# Fitting an antibody Fv to the helices of a DUF1492 protein

A glutamate stood out on the helical face of this DUF1492 domain-containing protein, its carboxylate set among valines, leucines and isoleucines. In the starting antibody Fv, CDR-H3 hydrogen-bonded to it through both its backbone and a tryptophan.

Target sequence: MTKEELKEYTVLKDEVVQLEEQIVFWEERKTSIKSQIISDMPRAEGESKELIDILVRIEDTIKNLNKKTNKLIKKISEIEDTIESLGATERVLMRYRYIDNLKMFQIAQKMNYSERQANNIHSKALKKIA

Starting Fv: VH: QVQLVQSGAEVKKPGSSVKVSCKASGYNFDRYDIHWVRQAPGQGLEWIGVIDPERDRRAYNQKFKGRATITADKSTSTAYMELSSLRSEDTAVYYCARGFFPFSLLLWGLDVWGQGTLVTVSS VL: QIQLTQSPSSLSASVGDRVTITCSASSSDEQGYWYQQKPGKAPKAWIYKADFKKSGVPSRFSGSGSGTDYTLTISSLQPEDFATYYCQQSSLNSSTFGGGTKVEIK

Predicted structure:
Amino acid sequence: MTKEELKEYTVLKDEVVQLEEQIVFWEERKTSIKSQIISDMPRAEGESKELIDILVRIEDTIKNLNKKTNKLIKKISEIEDTIESLGATERVLMRYRYIDNLKMFQIAQKMNYSERQANNIHSKALKKIA
Amino acid sequence: QVQLVQSGAEVKKPGSSVKVSCKASGYNFDRYDIHWVRQAPGQGLEWIGVIDPERDRRAYNQKFKGRATITADKSTSTAYMELSSLRSEDTAVYYCARGFFPFSLLLWGLDVWGQGTLVTVSS
Amino acid sequence: QIQLTQSPSSLSASVGDRVTITCSASSSDEQGYWYQQKPGKAPKAWIYKADFKKSGVPSRFSGSGSGTDYTLTISSLQPEDFATYYCQQSSLNSSTFGGGTKVEIK
Repeated sequence: MTKEELKEYTVLKDEVVQLEEQIVFWEERKTSIKSQIISDMPRAEGESKELIDILVRIEDTIKNLNKKTNKLIKKISEIEDTIESLGATERVLMRYRYIDNLKMFQIAQKMNYSERQANNIHSKALKKIA
Repeated sequence: QVQLVQSGAEVKKPGSSVKVSCKASGYNFDRYDIHWVRQAPGQGLEWIGVIDPERDRRAYNQKFKGRATITADKSTSTAYMELSSLRSEDTAVYYCARGFFPFSLLLWGLDVWGQGTLVTVSS
Repeated sequence: QIQLTQSPSSLSASVGDRVTITCSASSSDEQGYWYQQKPGKAPKAWIYKADFKKSGVPSRFSGSGSGTDYTLTISSLQPEDFATYYCQQSSLNSSTFGGGTKVEIK
């Protein structure tokens, strides 16, 4: 598995987060409009039509999210299987870098290594799984 | 060596409160949800609630709303669950568990579990 | 509110039998997860999102399903599979476990 293939998880995760953000946004707008509809106060005719449109958007976004999370789960399983062959220190570092998406200086701090030591471990791990 | 280690067993009287701790290690605590789940003797799993430490987003099972408080201390990588107004029915093993995906806005499955904390509520 | 019906609540089967556990949700928007729990121990993540096995899960375990209905299948039951299995589904702000299925070897 190449470094570029490992980074595909990060791209796919970013896409999943973007879809999650859309769901949260539309759910909040749905709640706001439902509160207005339930109210005894007068409301614009367009609010009921907007609610229907929001419900459709939520359904479509959830469908896309399910498709993307299926791919994400496959990718993380591949990464975990690949790093299983590495030594314990290398596995911890690779999870920090490619699953938890930490930068190398953060990883060095968490593992009590210098950045140079962390980079050396990272390079060695990449060569082993290439 | 992703690990969740919980505080020890507790014996409490009805009407009191309990606060269970869950210390995380081996991963970036801030980026993962921490869930709390309980299991009464001989019974199934019951979800209590969740915290997202980075966003301070919380959600609770309605059954426990008003009695359960979930918090997180990012500086110590520790989550807490406090349950007030205890009853004998609250006797259970309380688990913390980590959400599967880092940096998620929605609730997902659980991949790493703490060892559990027995809370016994008796007069 | 998710309502999650898991069946059967218990079963007994012989070594080598095919065992199927079902989980039905009240909403099709949910993600299915499976856990194995042995007596006195915390649950373990077993199958992610219908059909992805956790590392170390034997090949005899498989998940399937979509929409509201999910299954966990053990193709050839072994003595070490004696455990209780739970399904879980989550929504935006809540999560629910099935009632559990206790698997006993006869």

Every structure and effect reported here came from computational prediction, not measurement. Numbering is sequential along each chain and follows no antibody scheme.

## 1. VH Y27N/VL Q31S

With VH Y27N/VL Q31S, predicted affinity fell far below that of the start. VH Y27 had grazed target Y96, and VL Q31 had hydrogen-bonded to target N66. The shorter replacements may have fallen short of those partners, but the complex could not be modelled reliably.

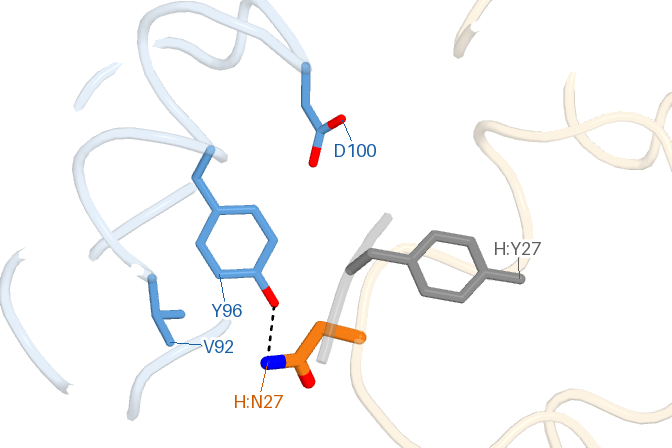
VH Y27N, with the old side chain gray and the new one orange, beside target V92, Y96 and D100 in blue. Each close-up shows one of several predicted models, with close polar atoms joined by dashes; the text goes by what most predictions agree on, which may be fewer bonds.

## 2. VH P102W/VL L92R

Computed affinity after VH P102W/VL L92R dropped sharply relative to the start. In CDR-H3, P102 had rested on target I99 and made a backbone hydrogen bond to target K13, while VL L92 lay against target E27. No dependable pose emerged, though exchanging a compact, rigid proline for tryptophan could have distorted the loop.

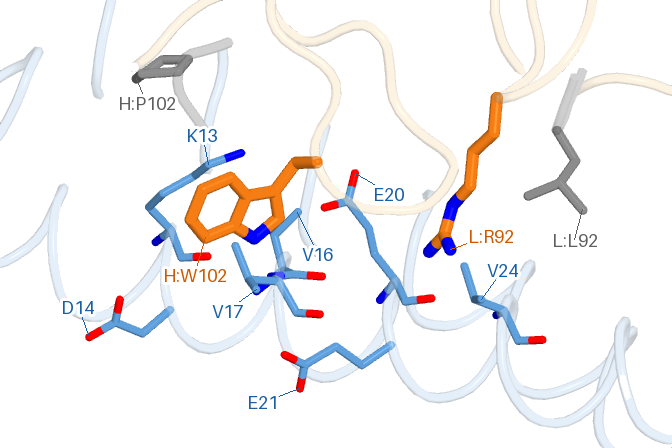
VH P102W/VL L92R, laid onto the earlier pose, near target K13, V17, E20 and V24.

## 3. VH F100W/S104G

VH F100W/S104G made for a worse predicted binder than the start. VH F100 had leaned on target I76, and VH S104 had hydrogen-bonded to target K13. Tryptophan needs more room and glycine lacks the hydroxyl, but the new placement was too uncertain to confirm either explanation.

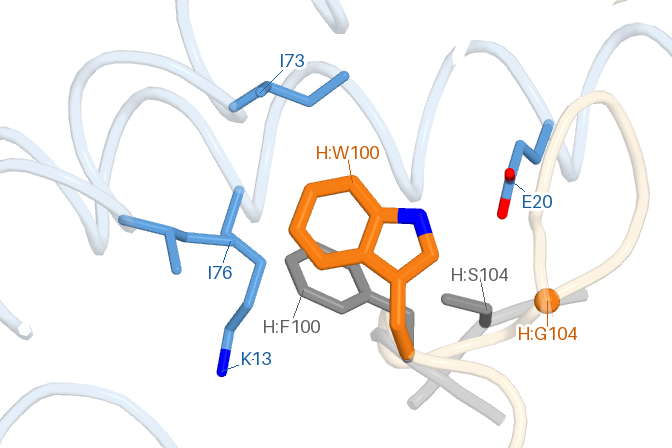
VH F100W/S104G with target K13, E20, I73 and I76.

## 4. VH G26K/VL E30N

Adding VH G26K/VL E30N tightened modelled binding, and both mutations were carried forward. In CDR-H1, K26 reached target V92 where glycine had made no lasting contact, presumably using its aliphatic stem. VL position 30 had no steady partner before or after. Two backbone hydrogen bonds also appeared, VH N28 to target D100 and VH L106 to target E20, suggesting better-seated loops.

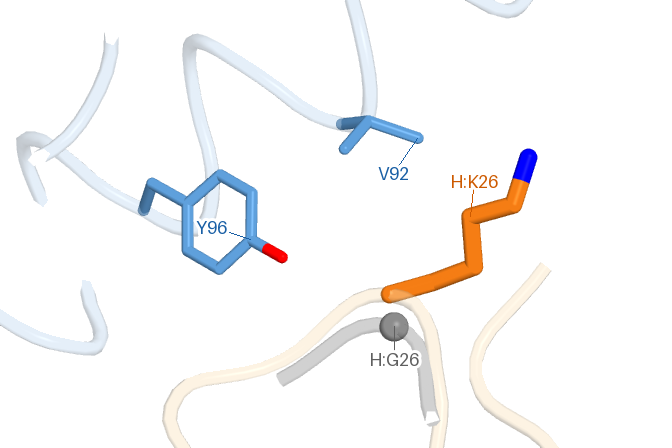
VH G26K beside target V92 and Y96.

## 5. VH K26G/R57Y

With VH K26G/R57Y, expected affinity fell far below that of design 4. Glycine removed the side chain lying on target V92, whereas R57 in CDR-H2 had held no steady contact. The variant could not be placed with confidence. Since the start had managed with glycine, R57Y may have contributed indirectly.

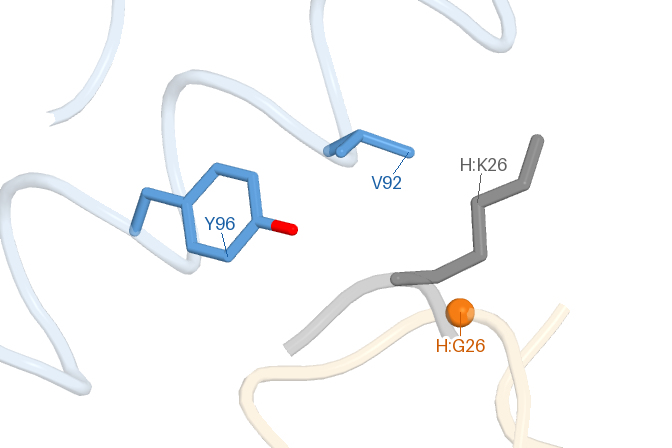
VH K26G beside target V92 and Y96.

## 6. VH F103R/S104Y

Relative to design 4, predicted affinity after VH F103R/S104Y decreased greatly. VH F103 had brushed target K13, V17, E20 and D100, and VH S104 had hydrogen-bonded to that same lysine. Charge repulsion from arginine or crowding by tyrosine was plausible, but there was no trustworthy pose to inspect.

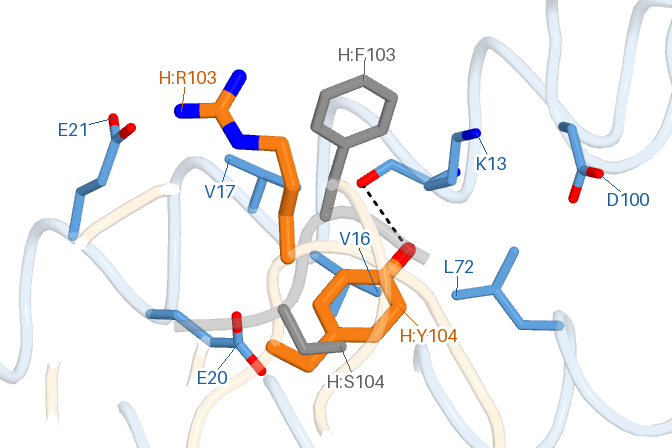
VH F103R/S104Y near target K13, V17, E20 and D100.

## 7. VH N28F/F103D

VH N28F/F103D gave a better predicted binder than design 4 and became the best design so far. VH F28 kept the backbone hydrogen bond to target D100 and the packing against target D100 and L102, while extending to target Y96 and K110. VH D103 only skimmed target K13, V17 and E20, and VH S104 lost its bond to the lysine. The broader aromatic contact or an acid near that lysine could have helped.

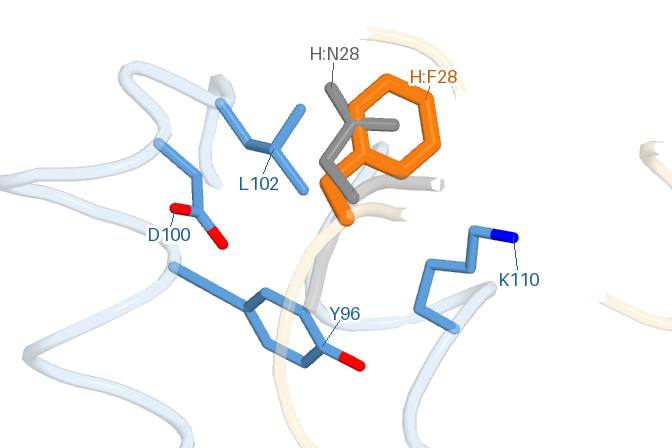
VH N28F among target Y96, D100, L102 and K110.

## 8. VH P102Q/VL D29N

Adding VH P102Q/VL D29N to design 7 made computed binding much weaker. VH Q102 merely grazed target K13, where the proline backbone had hydrogen-bonded, and VL N29 gave up a faint contact with target I62. The VH L106 backbone also released target E20, as might happen if proline had been holding CDR-H3 in shape.

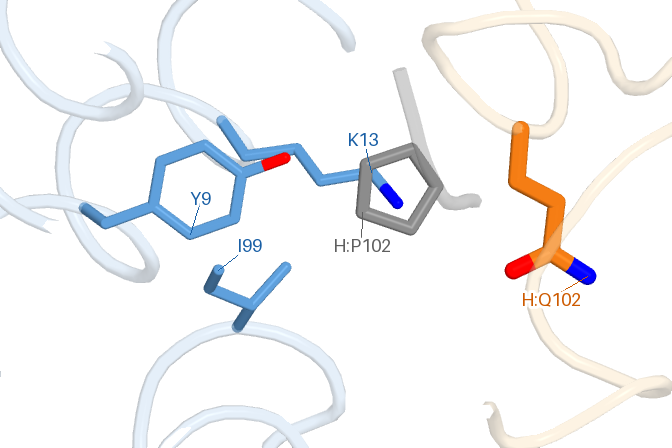
VH P102Q with target Y9, K13 and I99.

## 9. VH Y27W/VL F52E

With VH Y27W/VL F52E, predicted affinity fell steeply from design 7. VH W27 pressed on target D100, which tyrosine had only brushed, but the pose shifted and VH F28 lost its hold on target Y96 and D100. In CDR-L2, F52 had covered target I73 and K74; glutamate scarcely reached the lysine. A complementary charge was apparently a poor substitute for nonpolar packing.

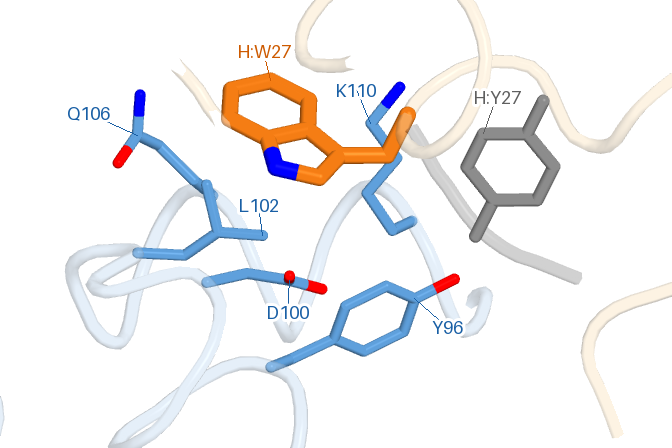
VH Y27W, with the old binder laid onto the new pose, near target Y96, D100 and L102.

## 10. VH F28T/VL S55W

Modelled affinity after VH F28T/VL S55W stayed about level with design 7, which remained the best design so far. VH T28 traded the ring's contacts with target Y96, L102 and K110 for an extra hydrogen bond to target D100. VL W55 lay against target D81, which serine had hardly touched.

Elsewhere, VH F101 left target T69, I73 and I76 for target K13, which also gained a salt bridge with VH D103 and a like-charged neighbour in VH R31. Gains and losses may have cancelled.

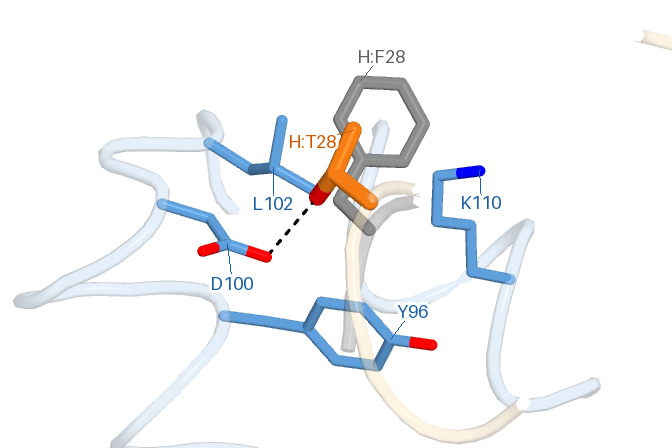
VH F28T among target Y96, D100, L102 and K110.

## 11. VH R31Q/P102E

VH R31Q/P102E made for a far poorer predicted binder than design 7. In CDR-H1, R31 had hydrogen-bonded to the backbone of target D100 and N101, while the VH P102 backbone held target K13. Both attachments may have suffered, but no convincing pose remained to show it.

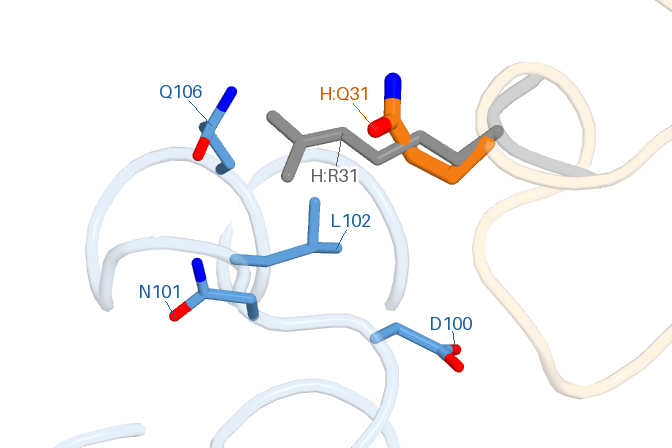
VH R31Q, laid onto the earlier pose, near target D100, N101, L102 and Q106.

## 12. VH R31S/L105W

Adding VH R31S/L105W to design 7 greatly weakened expected binding. VH S31 lost arginine's bonds to the target backbone, probably for lack of reach. VH L105 had nestled against target E20 and E21, its backbone bonded to the former; tryptophan sat on target V24 instead. A new hydrogen bond from VL N30 to target N66 apparently did not compensate.

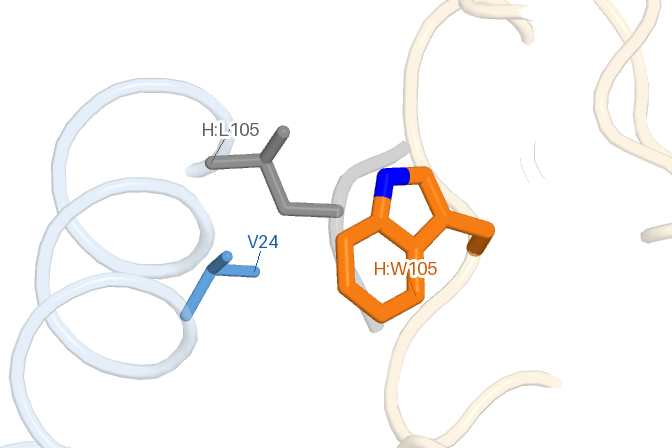
VH L105W, with the old binder laid onto the new pose, beside target V24.

## 13. VH F28S/S104R

With VH F28S/S104R, computed affinity decreased from design 7. VH S28 retained target D100 and L102 but lost target Y96 and K110. VH R104 replaced glancing contacts with packing on target V16 and a salt bridge to target E20, and VH D103 paired with target K13. However, VH P102, VH L106 and VL K49 lost hydrogen bonds to target K13, E20 and T69, respectively. The salt bridges may have come at the expense of overall fit.

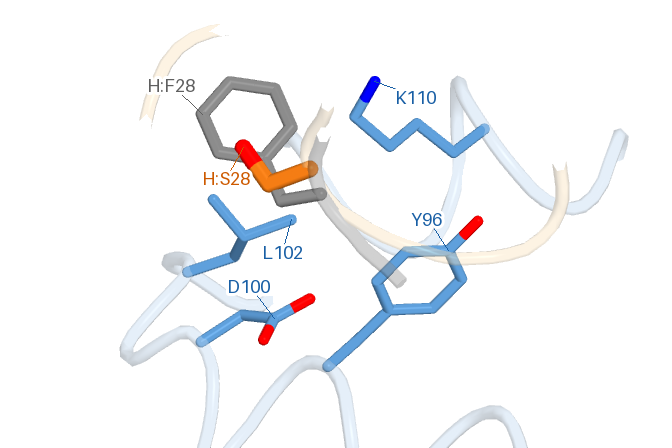
VH F28S among target Y96, D100, L102 and K110.

## 14. VH D103Y/VL F52H

Predicted affinity after VH D103Y/VL F52H was roughly maintained, and design 7 was kept. Unlike the loosely engaged aspartate, VH Y103 lay on target K13 and V17 and hydrogen-bonded to target D14. VL H52 preserved packing against target I73 and K74 and added target N70, suggesting that another flat ring could serve there. The contacts did not explain the lack of gain.

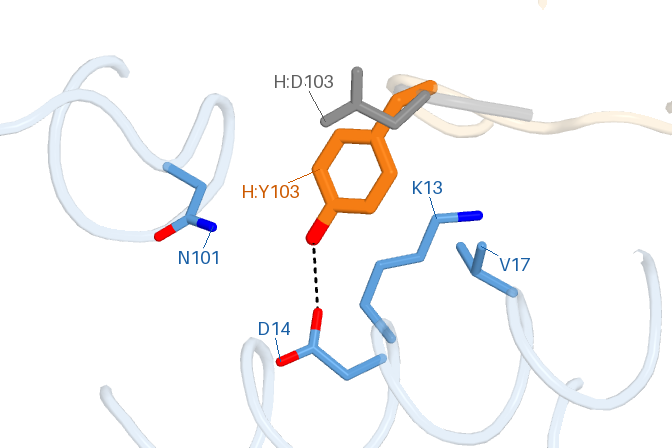
VH D103Y with target K13, D14, V17 and N101.

## 15. VH F28T/F100L

VH F28T/F100L made for a better predicted binder than design 7, and both mutations were kept. VH T28 again exchanged broad packing for a second hydrogen bond to target D100. VH L100 held target I73 but let go of target I76.

VH F101 left target T69, I73 and I76 for target V16, and VH D103 formed a salt bridge with target K13, despite VH R31 nearby. Design 10 had shared F28T without improving, which hinted at a benefit from the smaller leucine, although neither mutation was tested alone.

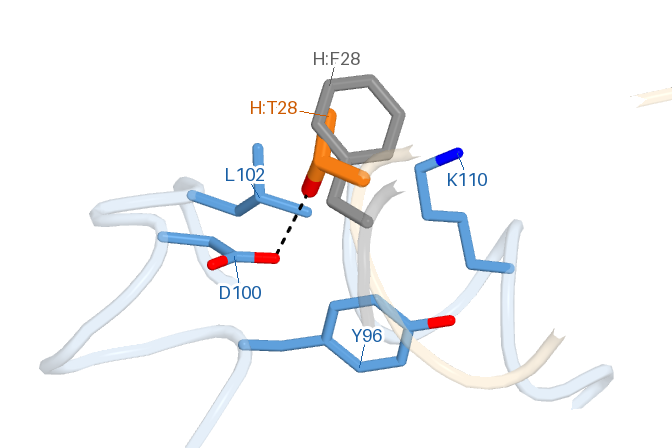
VH F28T beside target Y96, D100, L102 and K110.

## What this target wants

Design 15 ranked best overall, with predicted binding far better than the start. It carried VH G26K/N28T/F100L/F103D and VL E30N.

Final Fv: VH: QVQLVQSGAEVKKPGSSVKVSCKASKYTFDRYDIHWVRQAPGQGLEWIGVIDPERDRRAYNQKFKGRATITADKSTSTAYMELSSLRSEDTAVYYCARGLFPDSLLLWGLDVWGQGTLVTVSS VL: QIQLTQSPSSLSASVGDRVTITCSASSSDNQGYWYQQKPGKAPKAWIYKADFKKSGVPSRFSGSGSGTDYTLTISSLQPEDFATYYCQQSSLNSSTFGGGTKVEIK

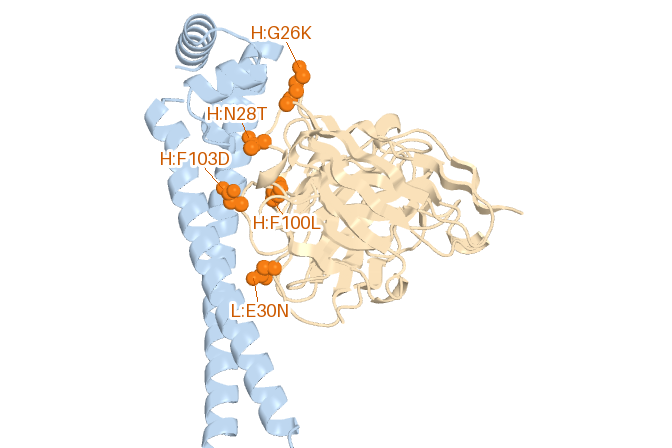
The final complex, with the target pale blue, the binder pale orange and side chains that differ from the start as orange spheres.

The predictions favored a CDR-H3 that surrounded target E20 with hydrogen bonds, from VH W108 and the backbones of VH L105 and L106. Beside it they favored nonpolar packing: VH F101 on target V16 and L72, and VH L100 with VL Y48, K49 and F52 around target I73. Histidine also appeared acceptable at VL 52.

In CDR-H1, they favored lysine at 26 against target V92, and threonine or phenylalanine at 28, arginine at 31 and tyrosine at 32 around target D100. Near target K13, VH 103 accommodated aspartate or tyrosine.

Because mutations came in pairs, the warnings are inferences. The predictions argued against replacing VH Y27, R31, P102 or S104, enlarging VH 100 or 105 to tryptophan, or placing arginine at VH 103 or glutamate at VL 52. Overall, they favored new contacts that left the backbone hydrogen bonds to target E20 and D100 intact.